The binder covers a surface made mostly of loops, where several lysines lie beside a patch of proline, tyrosine and alanines and a pair of asparagines. The surface belongs to a ToxN/AbiQ family toxin of a type III toxin-antitoxin system from Eubacteriales.

Target sequence: MELYEVTEAYVSYLRKFEPKKILSNADQKNTRKFIGLIVKKGKYNYVVPLSSPKYGKDFAINGYTGDKLPADYSTKKYKKDICLLKDTTEPVVFMYSKDTDGIDFYSKIQCNNMIPVPESELIKVDVNAESDVAYKALLQKEINFVRKNETTIIKKHINPVYNNRINNRMNIGYIRAATPDFKLLEQKCDEWEKNHPKIEK

Starting design, a minibinder of 85 residues: SLEILLEAIEVLKEFFEKYGEEAEEVKEEFEKLYKEFEKDPSKENQEKLKKAVKGFQIYMILQQHKFDDEAFKYKRELVKLDKKL

Structure prediction before any mutation:
Amino acid sequence: MELYEVTEAYVSYLRKFEPKKILSNADQKNTRKFIGLIVKKGKYNYVVPLSSPKYGKDFAINGYTGDKLPADYSTKKYKKDICLLKDTTEPVVFMYSKDTDGIDFYSKIQCNNMIPVPESELIKVDVNAESDVAYKALLQKEINFVRKNETTIIKKHINPVYNNRINNRMNIGYIRAATPDFKLLEQKCDEWEKNHPKIEK
Amino acid sequence: SLEILLEAIEVLKEFFEKYGEEAEEVKEEFEKLYKEFEKDPSKENQEKLKKAVKGFQIYMILQQHKFDDEAFKYKRELVKLDKKL
Repeated sequence: MELYEVTEAYVSYLRKFEPKKILSNADQKNTRKFIGLIVKKGKYNYVVPLSSPKYGKDFAINGYTGDKLPADYSTKKYKKDICLLKDTTEPVVFMYSKDTDGIDFYSKIQCNNMIPVPESELIKVDVNAESDVAYKALLQKEINFVRKNETTIIKKHINPVYNNRINNRMNIGYIRAATPDFKLLEQKCDEWEKNHPKIEK
Repeated sequence: SLEILLEAIEVLKEFFEKYGEEAEEVKEEFEKLYKEFEKDPSKENQEKLKKAVKGFQIYMILQQHKFDDEAFKYKRELVKLDKKL
């Protein structure tokens, strides 16, 4: 399982059909990273987006309820006071480290936002080529977590999200409202490939 | 407690007044459950609304890219009320 980026042309194309349920191709200052699924859904290759966890949305610092981070914010400084605002462990897998000082949430896997992508629109990420030392270290932690937990992520999170969505088993309409219509996206993936035939090298 | 549930319902109503277009599918589901509760405030219909309060919190996390920080004040209020339910 590797890190990928997706071409802007393809992400923008899919977002025409599910604008509220497909993430933009930007994650802060960087192009969004996806984990490449080994699990094929028929002929389709799915990728799952990664995102940074957000103060006031995913987690909070106890004793601070303002609209902005404290002036001296650092996850290490507030680590023992940090908590998730809601448990979303089925559709979202949080990457974290825990020690005697508390929890550091450094990334999340948003399984409900997975998309089918043609191989031609995938760009493999070379972590060793990343020049930003802090971002490179983050990418290495994310790859290590995904490789170590690959079976659990696929069997306990990715497969249930996909299967429940396509079989109308997402009983809480609120979660379904946050998950794209995978069959529609597969159809649009097929249409993309018809209009963008492989060019002979 | 029913009083806490009614308070949570009012928070959701206010949220949907401001953000209903962004959250249309969730608004429609809530309105259906609330209408059923108004007609029959049984324990079964109260439990459906309690589940909707929990589902809204999940929805806000899953769809956070659509909402600004102001919208998340409603989610934080519902987290507090949900702890009392």

The binder's third helix makes most of the starting contacts, reaching from target Lys86 and Thr88 past Pro91 and Ala178 to Lys20. Its second helix rests against target Tyr174, and its fourth meets the loop around target Lys57. All structures and binding outcomes here are computed, not measured.

The first design changes Leu62 to Ala, and is predicted to underperform the running best, the starting design, by a wide margin. Leu62, on the third helix, sits among target Pro91, Asn112, Ile175 and Ala178. With alanine, the binder cannot be placed reliably on the target, which suggests that the starting sequence depends on this packing.

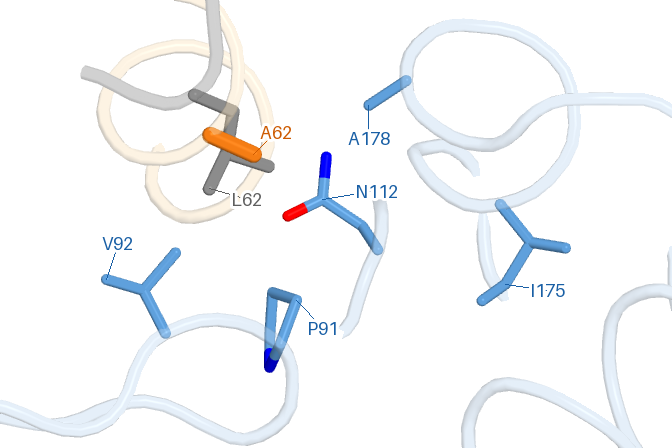
Leu62 to Ala near target Pro91, Asn112, Ile175 and Ala178, with the old side chain gray, the new one orange and target residues blue. These views use one predicted model apiece and draw its polar contacts as dashes; the description keeps to bonds found in a majority of the models.

Tyr59 to Arg is predicted to render the binder far less potent than the running best. The tyrosine, also on the third helix, lies against target Ala177 and Ala178, and no dependable binding arrangement emerges with arginine. A flexible, charged side chain is probably a poor cover for two small nonpolar residues.

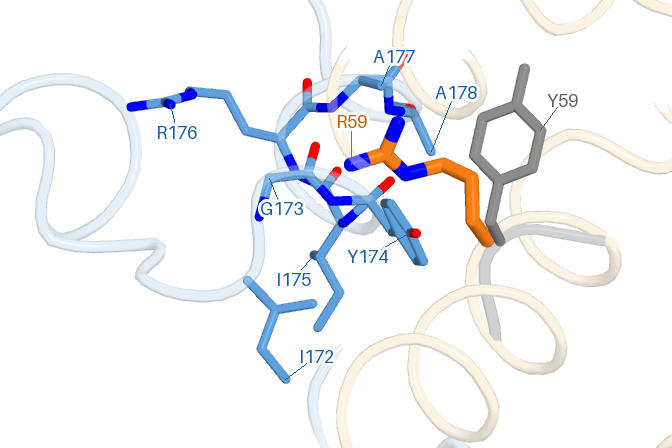
Tyr59 to Arg, laid onto the earlier design's pose, near target Tyr174, Arg176, Ala177 and Ala178.

If the binder is given Phe67 to Leu, it is expected to bind about as well as the running best. Phe67, in the loop after the third helix, hydrogen bonds to target Lys57 through its backbone, whereas leucine only grazes that lysine. Neither the ring nor this bond seems essential, and the starting design stays in place.

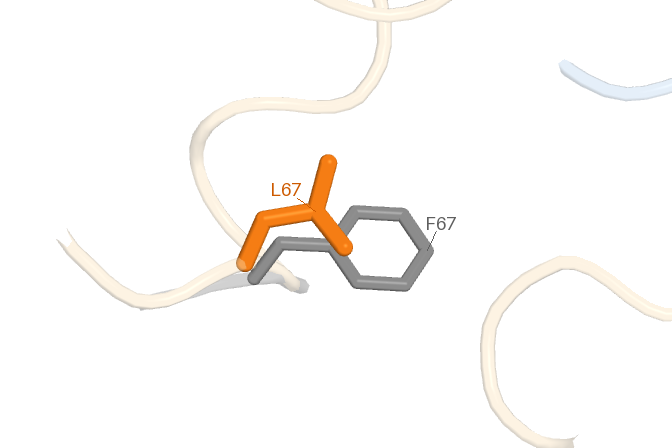
Phe67 to Leu, with no target residue near enough to be drawn.

The Lys66 to Leu variant is computed to perform far better than the running best. At the end of the third helix, both side chains rest against target Lys20. Leucine can meet the hydrocarbon stem of that lysine without bringing a second positive charge, a plausible source of the gain. The improvement comes despite a lost salt bridge between binder Arg76 and target Asp67, and Leu66 is carried forward.

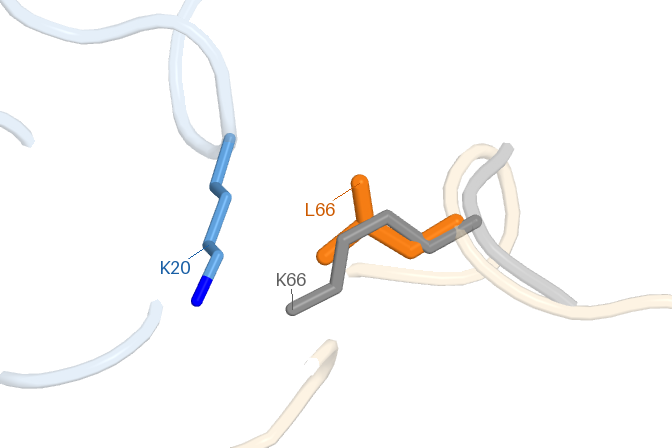
Lys66 to Leu beside target Lys20.

After Leu62 to Ala, now made alongside Leu66, the binder is predicted to bind tighter than the running best. Alanine gives up leucine's packing, but its backbone hydrogen bonds to target Asn112, as does binder Gln63. Binder Ile58 and Ile61 also reach target Pro91 and Val92, respectively, so the smaller residue may let the helix settle closer.

The same mutation was very damaging in the starting design. Perhaps Leu66 holds the binder well enough for it to benefit from the extra room. Ala62 is kept.

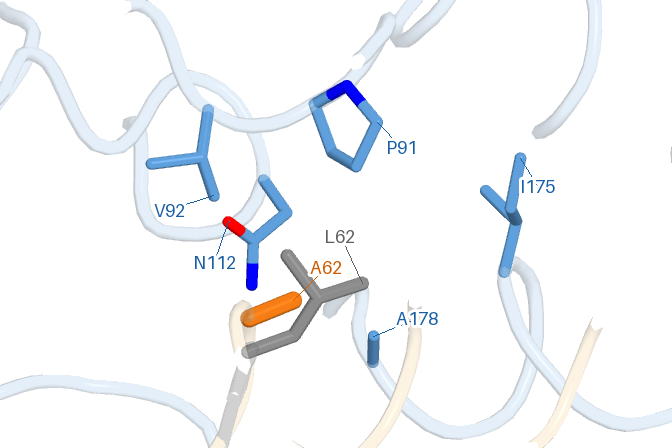
Leu62 to Ala among target Pro91, Val92, Asn112, Ile175 and Ala178.

The binder with His65 to Asp falls far short of the running best in the prediction. His65, on the third helix, hydrogen bonds to the backbone of target Lys20 and leans on target Leu23. Aspartate keeps only a faint contact with that leucine, and binder Gln63 loses its bonds to target Asn112 and Asn113. A short carboxylate probably cannot replace a ring that can both pack and donate a hydrogen bond.

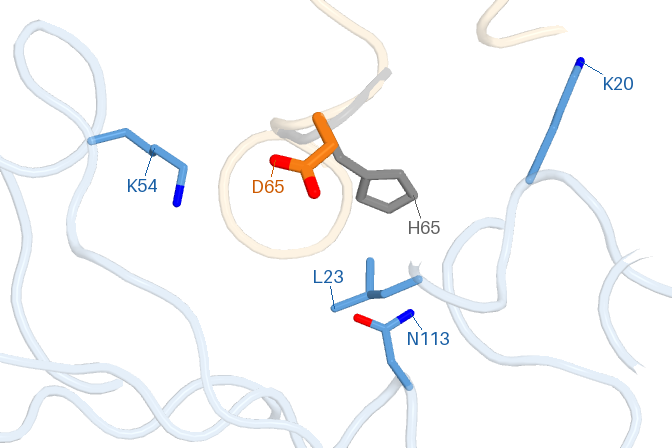
His65 to Asp near target Lys20, Leu23, Lys54 and Asn113.

The design bearing Leu6 to Lys is predicted to perform like the running best. Neither residue at this first-helix position makes lasting contact with the target, which fits the neutral result. Leu6 stays.

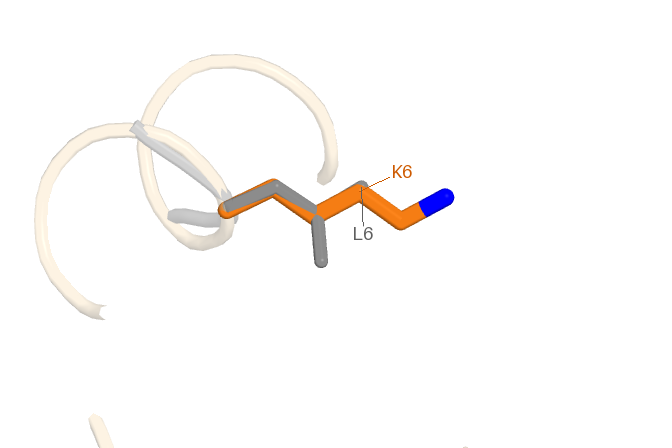
Leu6 to Lys, with no target residue within drawing range.

Together, Ile58 to Tyr, Tyr59 to Ala and Asp68 to Glu are expected to leave the binder far less potent than the running best. Position 58, on the third helix, trades packing against target Thr89, Pro91 and Tyr174 for packing and a hydrogen bond with target Glu90. Ala59 still touches target Tyr174 but no longer covers Ala177 and Ala178, and loop position 68 loses a marginal contact with target Lys57. The whole binder shifts. Disrupted nonpolar packing is a reasonable explanation, although no single mutation can be blamed.

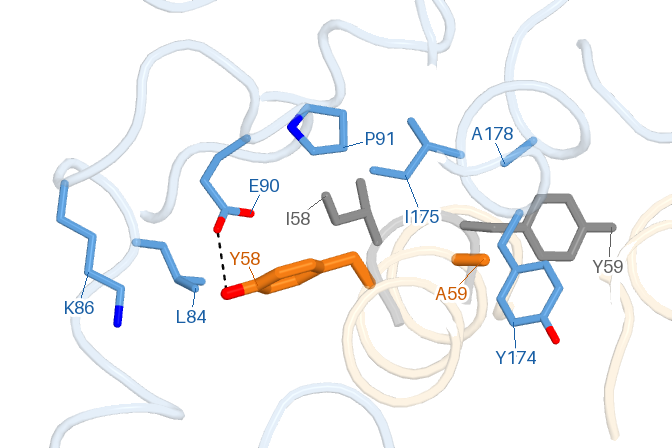
Ile58 to Tyr and Tyr59 to Ala near target Glu90, Pro91, Tyr174 and Ala178.

Given Phe56 to Leu, Gln63 to Leu and Asp69 to Asn, the binder is predicted to bind far worse than the running best. Gln63, on the third helix, hydrogen bonds to target Asn112, Asn113 and the Lys20 backbone, which a leucine side chain cannot do. Phe56 only skims target Tyr174, and Asp69 target Lys57 and Asp67. The binder moves, and none of the new residues holds a steady contact. The lost Gln63 bonds are a likely contributor, but this design does not isolate them.

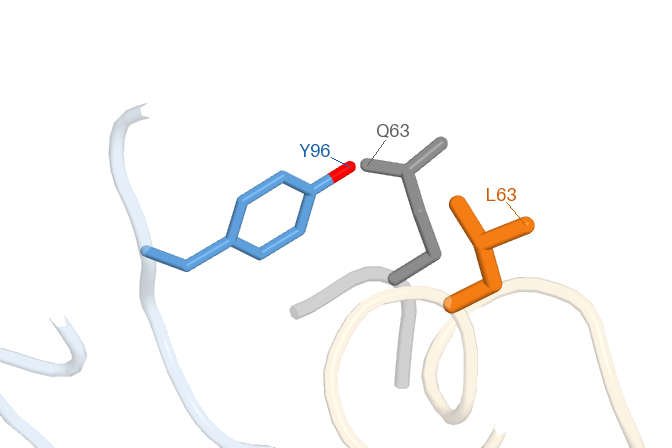
Gln63 to Leu near target Tyr96, with the old binder laid onto the new pose.

The variant combining Glu14 to Lys, Lys75 to Leu and Lys83 to Glu is computed to perform better than the running best. Positions 14 and 83, on the first and fourth helices, have no stable target contact before or after. On the fourth helix, Lys75 brushes target Lys86, while Leu75 brushes target Lys57 and Leu85. Elsewhere, binder Ile58 and Ile61 gain contact with target Thr88, and backbone bonds to target Lys57 are lost.

Less positive charge on the fourth helix may suit this lysine-rich surface, but the contacts do not single out a cause. All three mutations are carried forward.

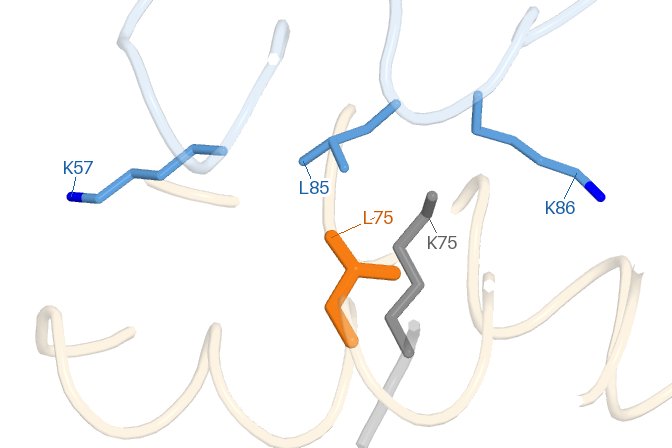
Lys75 to Leu near target Lys57, Leu85 and Lys86.

After Phe72 to Tyr, modelled binding stays level with the running best. Either ring on the fourth helix lies against target Lys57, and the added hydroxyl finds no hydrogen-bond partner on the target. Phe72 is retained.

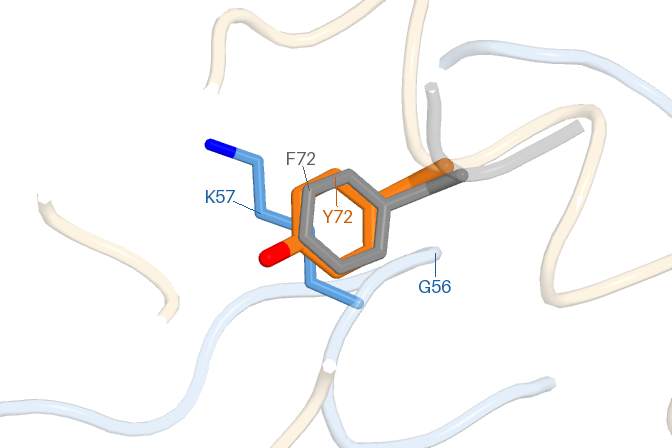
Phe72 to Tyr beside target Gly56 and Lys57.

The binder with Gln64 to Glu is predicted to match the running best. Gln64, on the third helix, hydrogen bonds to target Asp58 and Lys108. Glutamate forms salt bridges with target Lys54, Lys57 and Lys108, but also sits close to the negative Asp58. That repulsion, with the cost of removing water from charged groups, may cancel the attraction. Gln64 stays.

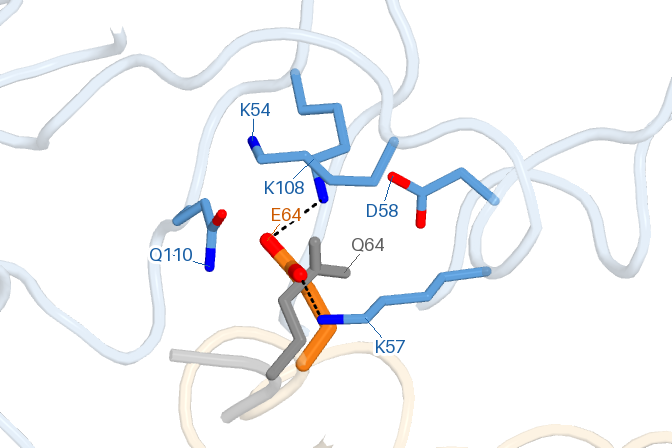
Gln64 to Glu among target Lys54, Lys57, Asp58 and Lys108.

The design bearing Gln63 to Thr is predicted to underperform the running best. Threonine preserves the contact with target Ala178 but loses the hydrogen bonds to target Lys20, Asn112 and Asn113, probably because it is too short to span them. Binder Glu21 and Glu22 also lose their backbone bonds to that lysine.

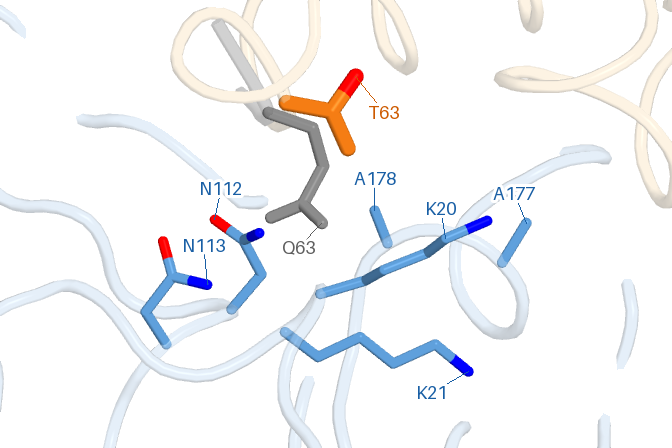
Gln63 to Thr near target Lys20, Asn112, Asn113 and Ala178.

Ala62 to Asn is expected to make the binder less potent than the running best. Asparagine hydrogen bonds to target Asn112 and touches Ile175, yet binder Gln63 loses both target asparagines and binder Ile58 leaves target Pro91. As with leucine in the presence of Leu66, a larger residue here seems to make contacts at its neighbors' expense.

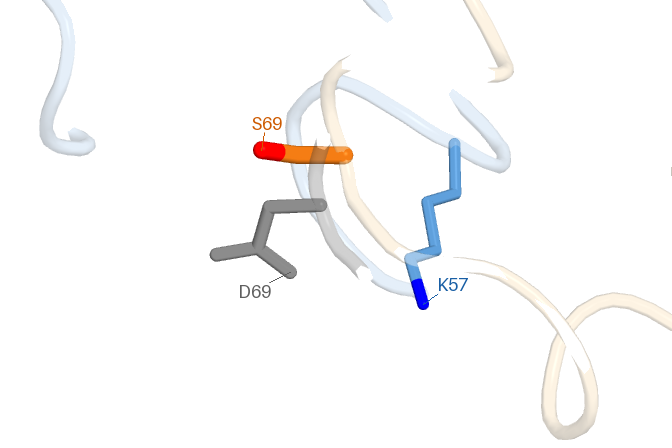
Asp69 to Ser beside target Lys57.



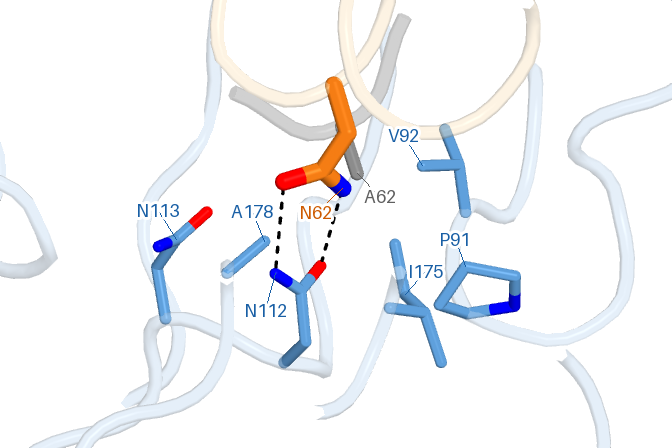
Ala62 to Asn near target Pro91, Asn112, Asn113 and Ile175.

The Leu66 to Lys variant is computed to perform far worse than the running best. The restored lysine hardly reaches target Lys20, and binder Glu21 and Glu22 lose their backbone bonds to it. This reversal supports the inference that target Lys20 prefers a nonpolar neighbor to another positive charge, so Leu66 remains.

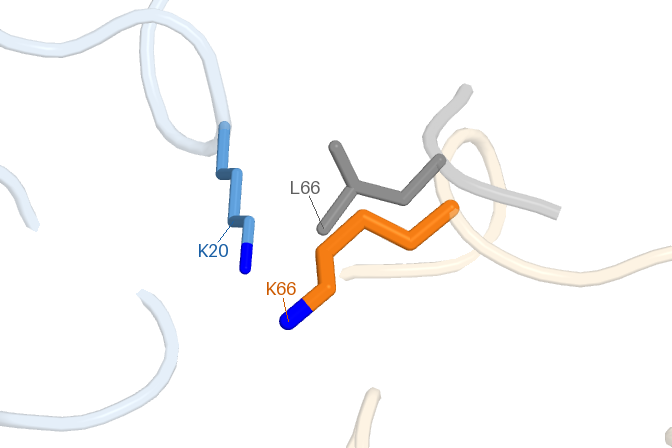
Leu66 to Lys beside target Lys20.

After Arg76 to Lys, the binder is predicted to bind much as the running best does. Arg76, on the fourth helix, hydrogen bonds to the backbone of target Gly56 and rests on Leu85. Lysine drops the bond but lies against both residues, so a long, positive side chain may be enough. The mutation is not kept.

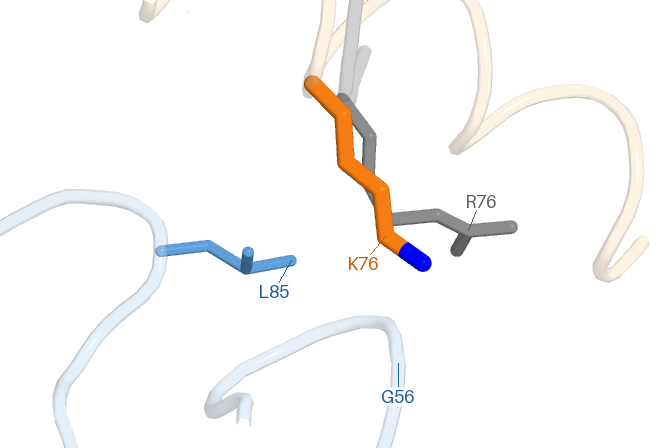
Arg76 to Lys near target Gly56 and Leu85.

The best design overall carries Glu14 to Lys, Leu62 to Ala, Lys66 to Leu, Lys75 to Leu and Lys83 to Glu. It is predicted to bind far better than the start, with a confidently modelled interface. It keeps Asp69, because Asp69 to Ser, tried between the Thr63 and Asn62 designs, is predicted to bind about as well. Serine gives up a salt bridge with target Lys57, perhaps offset by new backbone bonds from binder Gln64 and Phe67 to that lysine.

Final sequence: SLEILLEAIEVLKKFFEKYGEEAEEVKEEFEKLYKEFEKDPSKENQEKLKKAVKGFQIYMIAQQHLFDDEAFKYLRELVKLDEKL

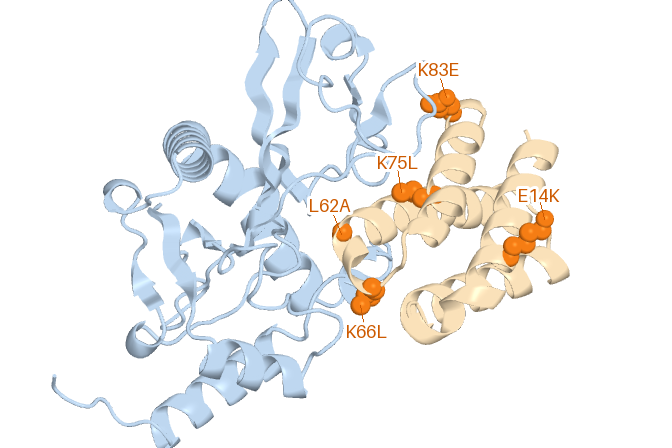
The final complex, with the target pale blue, the binder pale orange and side chains that differ from the start as orange spheres.

The predictions favor an interface carried by the binder's third helix. Position 66 does far better with leucine than lysine beside target Lys20. With that leucine present, position 62 does best as a small alanine, apparently letting the long, polar Gln63 reach target Asn112 and Asn113. His65 supplies a ring and a hydrogen bond at the target's Lys20 loop, while the hydrophobic Ile58 and aromatic Tyr59 cover target Pro91, Tyr174, Ala177 and Ala178.

The predictions disfavor arginine at binder position 59, asparagine at 62, threonine at 63 and aspartate at 65. Positions 64, 67, 69, 72 and 76, around the target's Lys57 loop, tolerate the substitutions tried, and even added salt bridges there bring no predicted gain.